# Reading a nanobody interface on a Sphingobium DUF4440 protein

The target is a DUF4440 domain-containing protein from Sphingobium, and the binder is a nanobody. All structures and binding outcomes here are model predictions, which experiments might contradict.

Target sequence: MMQDLETMLEQRGGERRAALIAQDRHALEDLLADDLIHVHASGAVQNKGEFLTYALEVMRFVDIAQHEAAVRPAGDNGAIVSGAVTTSLMRRATGEQLTSRTFATQVWRRESGGLWRQVAYHATRLP

Starting nanobody: QVQLVESGGGLVQSGDSLRLSCTASGRDVDWGEMGWYRQAPGKRRELVADISIDGSTKYADSVKGRFTISRDNTKDTVYLQMNSLKPEDTAVYYCNAFDDRKLRDYWGKGTQVTVSS

In silico complex, binder last:
Amino acid sequence: MMQDLETMLEQRGGERRAALIAQDRHALEDLLADDLIHVHASGAVQNKGEFLTYALEVMRFVDIAQHEAAVRPAGDNGAIVSGAVTTSLMRRATGEQLTSRTFATQVWRRESGGLWRQVAYHATRLP
Amino acid sequence: QVQLVESGGGLVQSGDSLRLSCTASGRDVDWGEMGWYRQAPGKRRELVADISIDGSTKYADSVKGRFTISRDNTKDTVYLQMNSLKPEDTAVYYCNAFDDRKLRDYWGKGTQVTVSS
């Protein structure tokens, strides 16, 4: 039961990372909840629409590595995923390449139809 | 409204100097990296120089030693001192600034620099 949740959220997290790298808007819209709050390591806060614009029009995600993540249930329809993330980005407007190392806490919610969607992403910068 | 306004372009002769400036303005902004890019006819826009808020700089190889980028954070203004200009420096020069609060780039409309031989 715990192993099944961990496997599911590892799969959904992988799909999210792949969709970001592939610039797959339809996949991202299915993976992100409509009430998403995304907090970047800089402290910038974005809703779903703003994050999609950031991910698809402002930055190009080049690579995303999820380092070992802890998965914990938060009631029957909630889960918390915590772990370090290394992200390679490029600013689309300029070609500038960036690398980010963060510790991220993610909140996932099981919605109607049994689909798990990300409702929160909160990153803190690591040295 | 965010606005980047360039000035200082013009027509000069080979060997001359020009100084470009760009002032960034807007509400609820946190200006991070600022820079100069240029585009000659038929070519892609290319980096000329950029400067981080802490003063760190990067230059295209073709301008190293001739161009100097600087910024005045009290005026949100970035400068490009262009010395020993060559005909191949002819281009439209664009100011770019990244807003760390909104997480997006802004561009000026560009200023023409023309260097005759």

The site spans the target's strand residues His40, Ala44, Gln46, Met59, Arg91 and Glu96, helical Tyr54 and Val58, and loop residues Ser42, Ala93 and Thr94. The nanobody met it mainly through CDR3, helped by CDR1 and the framework. Numbering runs sequentially along each chain, without an antibody scheme.

## 1. F98W/D100E/L103M

In the binder's CDR3, Phe98 lay against the target's Met59 and Arg91, Asp100 grazed Ser42 and Ala44, and Leu103 rested on His40, Ala44 and Tyr54. The variant looked like a better binder than the start in the predictions, and was carried forward.

Glu100 and Met103 kept the same partners, while Trp98 and the binder's Arg104 both gained contact with the target's Val58. Broader packing may have helped, though no single mutation can take the credit.

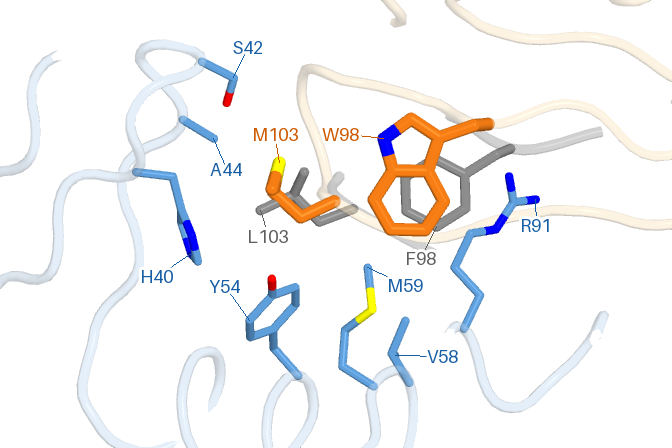
L103M and F98W near the target's His40, Tyr54, Val58 and Met59, with old side chains gray, new ones orange and target residues blue. Only one of the repeated predictions is pictured each time, with dashes for its possible hydrogen bonds; a bond that most other predictions lack is treated as absent in the text.

## 2. W98F/K102I/M103L

The binder's Trp98 covered the target's Val58, Met59 and Arg91, Lys102 brushed Gln46, and Met103 sat on His40, Ala44 and Tyr54. Carrying these mutations, the nanobody was severely impaired in predicted binding relative to the best design so far.

Ile102 and Leu103 kept those partners, but Phe98 and the binder's Arg104 both missed Val58. A salt bridge from binder Glu33 to Arg91 also vanished, suggesting a wider shift in fit.

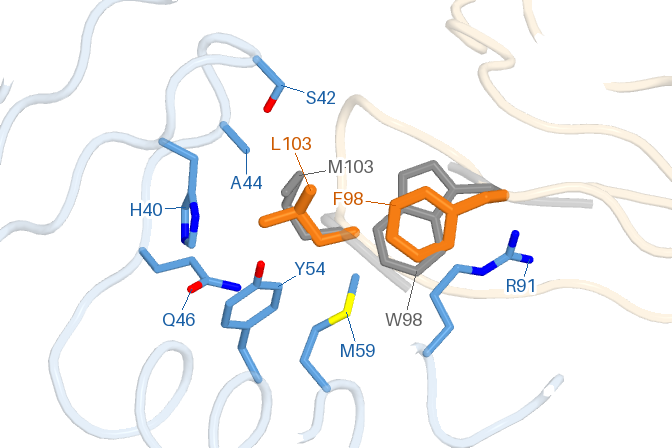
M103L and W98F beside the target's His40, Tyr54, Met59 and Arg91.

## 3. E33V/W98I/M103N

Glu33, in CDR1, paired with the target's Arg91 but also sat near its like-charged Glu96. Trp98 and Met103 supplied CDR3's hydrophobic packing. If tested, this design should come out far behind the best so far.

It could not be placed reliably on the target. Losing a salt bridge and an aromatic ring while making position 103 polar probably cost too much.

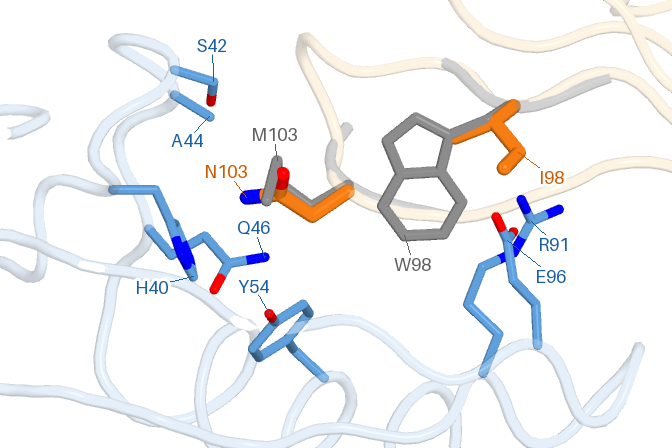
M103N and W98I overlaid on the earlier pose, near the target's His40, Tyr54 and Arg91.

## 4. D50L/W98F/D105Y

Asp50, in CDR2, lay near the target's negative Glu96, and Trp98 reached Val58, Met59 and Arg91. CDR3's Asp105 formed a salt bridge with Arg91 and touched Ala93. The modelled variant looked like a much worse binder than the best design so far.

Its position was uncertain. Any relief from charge repulsion at position 50 may have been outweighed by losing the Asp105 bridge.

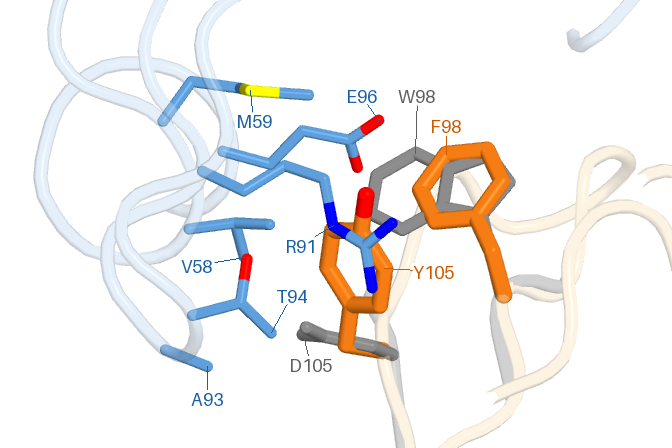
D105Y and W98F overlaid on the earlier pose, by the target's Met59, Arg91 and Ala93.

## 5. E33I/M103Y/R104K

The binder's Glu33 bridged to the target's Arg91, Met103 lay on the patch formed by His40, Ala44 and Tyr54, and Arg104 leaned on Val58. With these mutations, computed binding fell far below that of the best design so far.

No dependable pose emerged. Isoleucine cannot form a salt bridge, and a rigid tyrosine may fit poorly where methionine could bend.

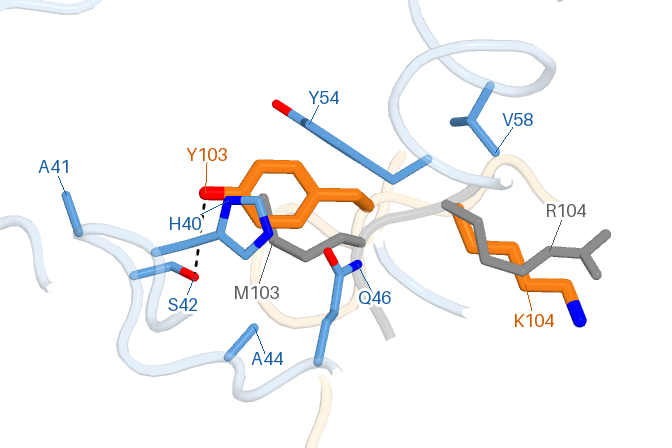
M103Y and R104K near the target's His40, Ala44, Tyr54 and Val58.

## 6. D50N/R101G/D105T

The binder's Asp50 neighbored the target's Glu96, Arg101 only skimmed Ala44, and Asp105 paired with Arg91. This combination was expected to finish well behind the best design so far.

The model found no convincing placement. As in design 4, position 105 had lost its negative charge, making that a plausible suspect, although position 50 changed both times too.

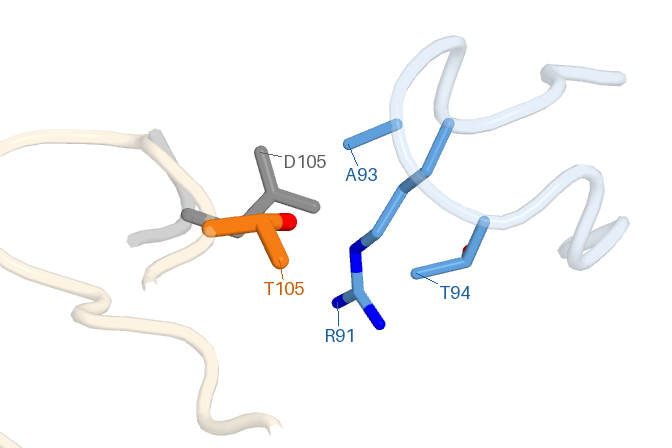
D105T beside the target's Arg91, Ala93 and Thr94.

## 7. E33K/W98F/R101G

The binder's Glu33 sat near both the target's positive Arg91 and its negative Glu96. Trp98 touched Val58, Met59 and Arg91, and Arg101 had slight contact with Ala44. The variant looked like a better predicted binder than the best design so far, and replaced it.

Lys33 lay against Glu96 and formed a salt bridge with it. Phe98 retained Met59 and Arg91, and Gly101 still grazed Ala44. Turning repulsion into attraction is the likeliest explanation, though it was not isolated. Evidently the design could do without tryptophan at 98.

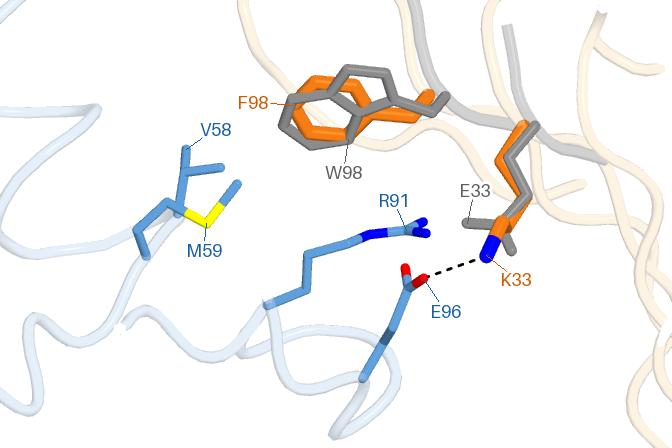
W98F and E33K with the target's Val58, Met59, Arg91 and Glu96.

## 8. G101M/M103Y/D105W

The binder's Gly101 was just within reach of the target's Ala44, Met103 occupied the Tyr54 patch, and Asp105 engaged Arg91 and Ala93. Carrying three larger side chains, the nanobody was badly impaired in modelled binding against the best design so far.

Its pose was unresolved. Crowding and the missing salt bridge could each have contributed.

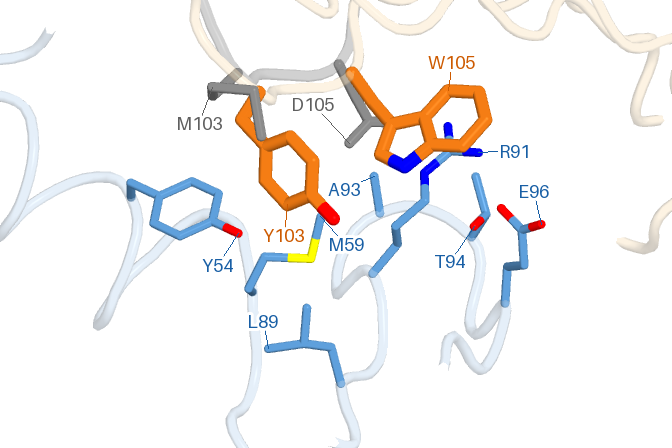
M103Y and D105W overlaid on the earlier pose, near the target's Tyr54, Arg91 and Ala93.

## 9. F98Q/E100D/R104F

The binder's Phe98 rested on the target's Met59 and Arg91, Glu100 made a backbone hydrogen bond with Ser42, and Arg104 touched Val58. In a test, this design would be expected to trail the best so far by a wide margin.

No trustworthy complex resulted. Polar glutamine may be a poor substitute for a ring lying across methionine and arginine side chains.

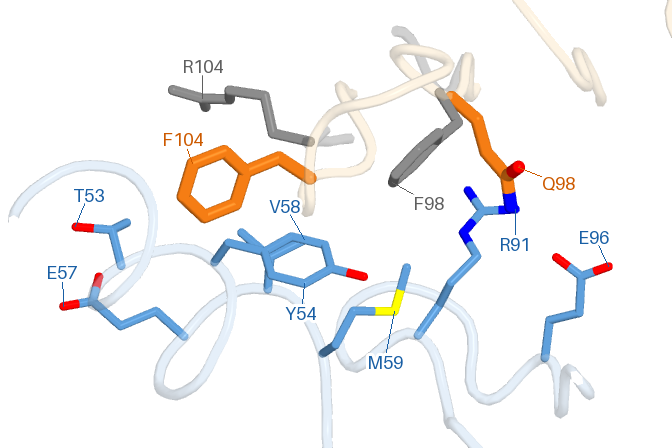
R104F and F98Q overlaid on the earlier pose, by the target's Tyr54, Val58, Met59 and Arg91.

## 10. F98W/M103Y

The binder's Phe98 contacted the target's Met59 and Arg91, while Met103 covered His40, Ala44 and Tyr54. By prediction, the variant looked like a far weaker binder than the best design so far.

It had no reliable placement. Tryptophan at 98 had been accommodated in design 1, so suspicion falls on Tyr103, which also appeared in designs 5 and 8.

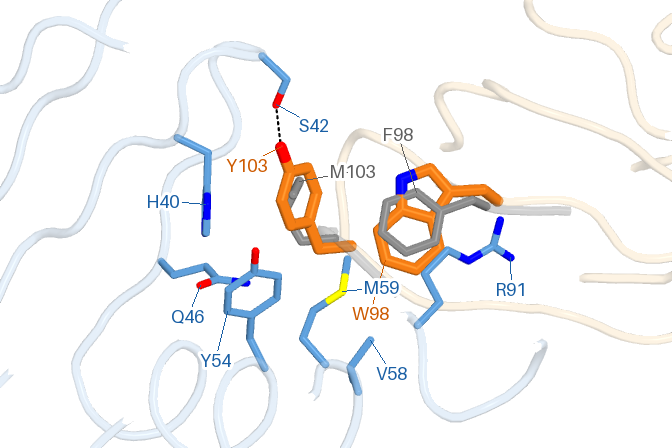
M103Y and F98W among the target's His40, Tyr54, Val58 and Met59.

## 11. N96W/K102Y/M103D

The binder's Asn96, in CDR3, hydrogen-bonded to the target's Arg91, Lys102 skimmed Gln46, and Met103 filled the Tyr54 patch. With these mutations, predicted binding dropped steeply from the best design so far.

The model could not settle on a pose. Tryptophan lacks asparagine's acceptor oxygen, and aspartate would probably be costly to bury against alanine and aromatic rings.

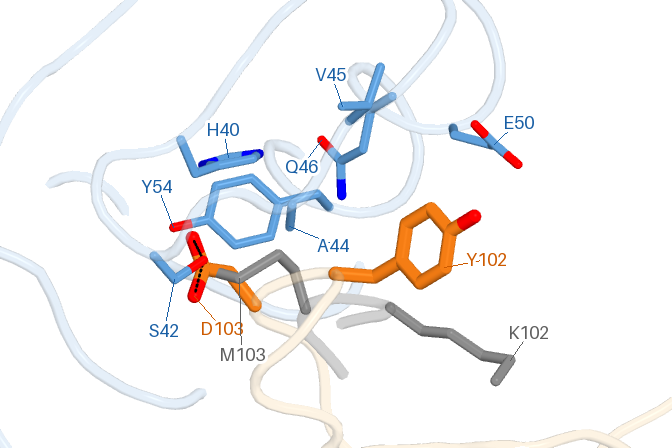
M103D and K102Y near the target's His40, Ala44, Gln46 and Tyr54.

## 12. G101S/M103L/D105N

The binder's Gly101 brushed the target's Ala44, Met103 lay over the Tyr54 patch, and Asp105 bridged to Arg91. If tested, this design should fall far short of the best so far, according to the model.

Even these conservative swaps left the pose in doubt. Asparagine has aspartate's shape without its charge, again suggesting that the salt bridge mattered.

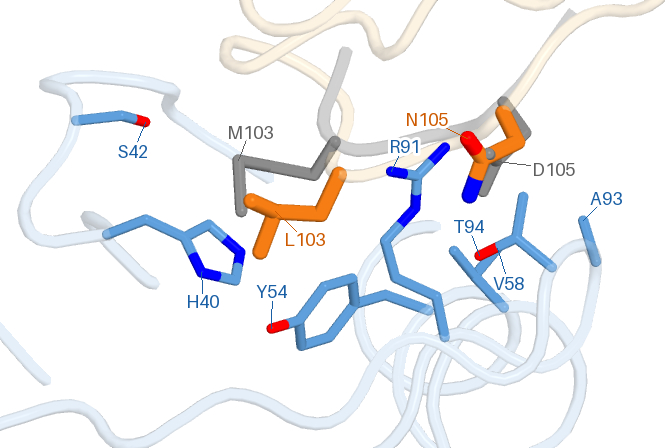
M103L and D105N overlaid on the earlier pose, beside the target's His40, Tyr54 and Arg91.

## 13. E100D/M103L

The binder's Glu100 had a backbone hydrogen bond to the target's Ser42, and Met103 touched His40, Ala44 and Tyr54. Both reverted to their starting residues. The variant looked like a worse binder than the best design so far in the predictions.

Asp100 lost the hydrogen bond and only grazed Ala44. Leu103 kept methionine's partners and added Gln46, so extra contact was no guarantee of improvement. The longer side chains may seat the loop better, but their effects were not separated.

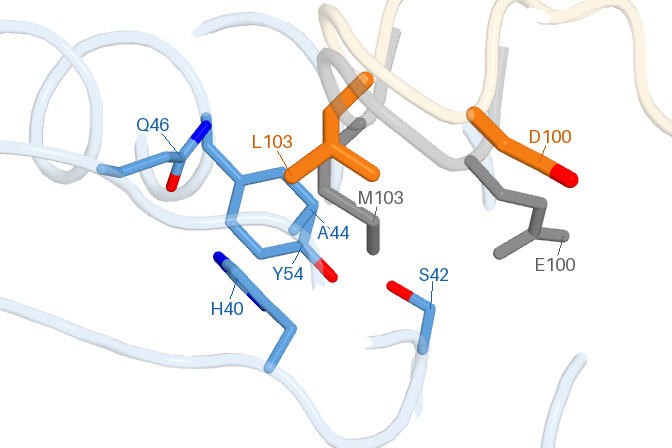
M103L and E100D with the target's His40, Ser42, Ala44, Gln46 and Tyr54.

## 14. D30N/I53R

Neither Asp30 in CDR1 nor Ile53 in CDR2 had a consistent contact with the target. Carrying both mutations, the nanobody improved in predicted binding over the best design so far, and took its place.

Asn30 just brushed the target's Ser42, while Arg53 still had no steady partner. Both changes made the binder more positive, but the contacts do not explain the gain.

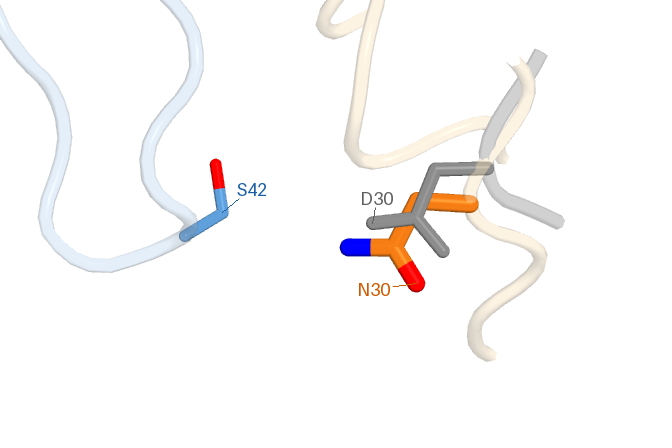
D30N near the target's Ser42.

## 15. N96E/E100D/D105T

The binder's Asn96 and Asp105 both engaged the target's Arg91, and Glu100 made its backbone bond with Ser42. This design was predicted to come out far behind the best so far.

No credible pose was found. A new negative charge at binder position 96 apparently could not make up for the changes at 100 and 105.

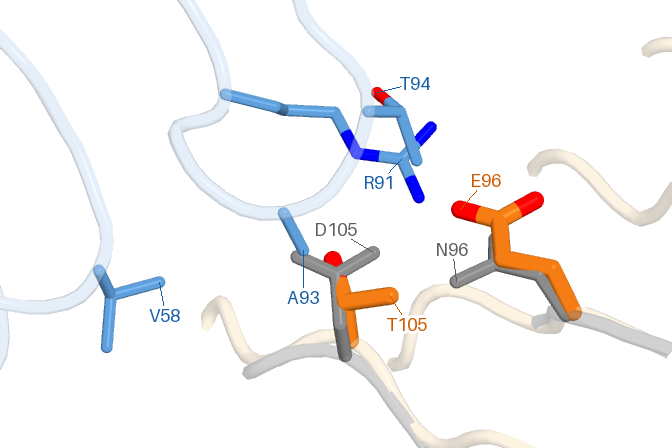
D105T and N96E overlaid on the earlier pose, near the target's Arg91, Ala93 and Thr94.

## What this target wants

The overall best was design 14, carrying D30N/E33K/I53R/D100E/R101G/L103M. It was predicted to bind far better than the start, with a confidently modelled interface.

Final nanobody: QVQLVESGGGLVQSGDSLRLSCTASGRDVNWGKMGWYRQAPGKRRELVADISRDGSTKYADSVKGRFTISRDNTKDTVYLQMNSLKPEDTAVYYCNAFDEGKMRDYWGKGTQVTVSS

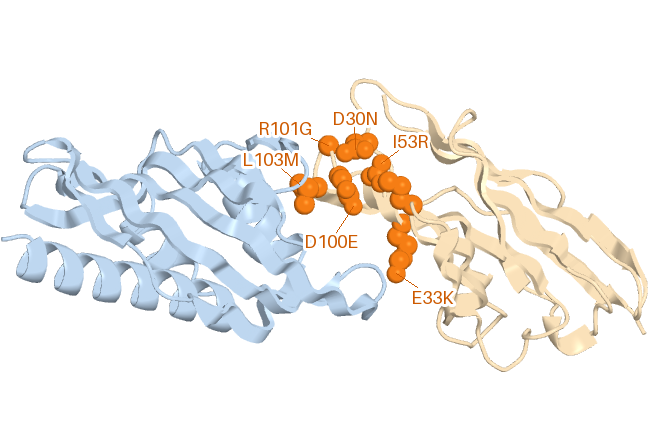
The whole final complex, with the target pale blue, the binder pale orange and side chains that differ from the start as orange spheres.

The predictions favor surrounding the target's Arg91 with three binder residues: a negative Asp105, a hydrogen-bonding Asn96, and an aromatic ring at 98 that also covers Met59. They favor positive Lys33 opposite the target's Glu96, and flexible, nonpolar Met103 on His40, Ala44 and Tyr54. The binder's Glu100 added a backbone hydrogen bond to Ser42. Its framework residues Tyr37 and Trp107, never varied, rested on Thr94, with Trp107 also reaching Ala93.

The predictions argue against removing the charge at 105, losing the ring at 98, or putting tyrosine or a small polar residue at 103, where even leucine appeared less suitable. Because mutations always came in groups, these preferences remain inferences.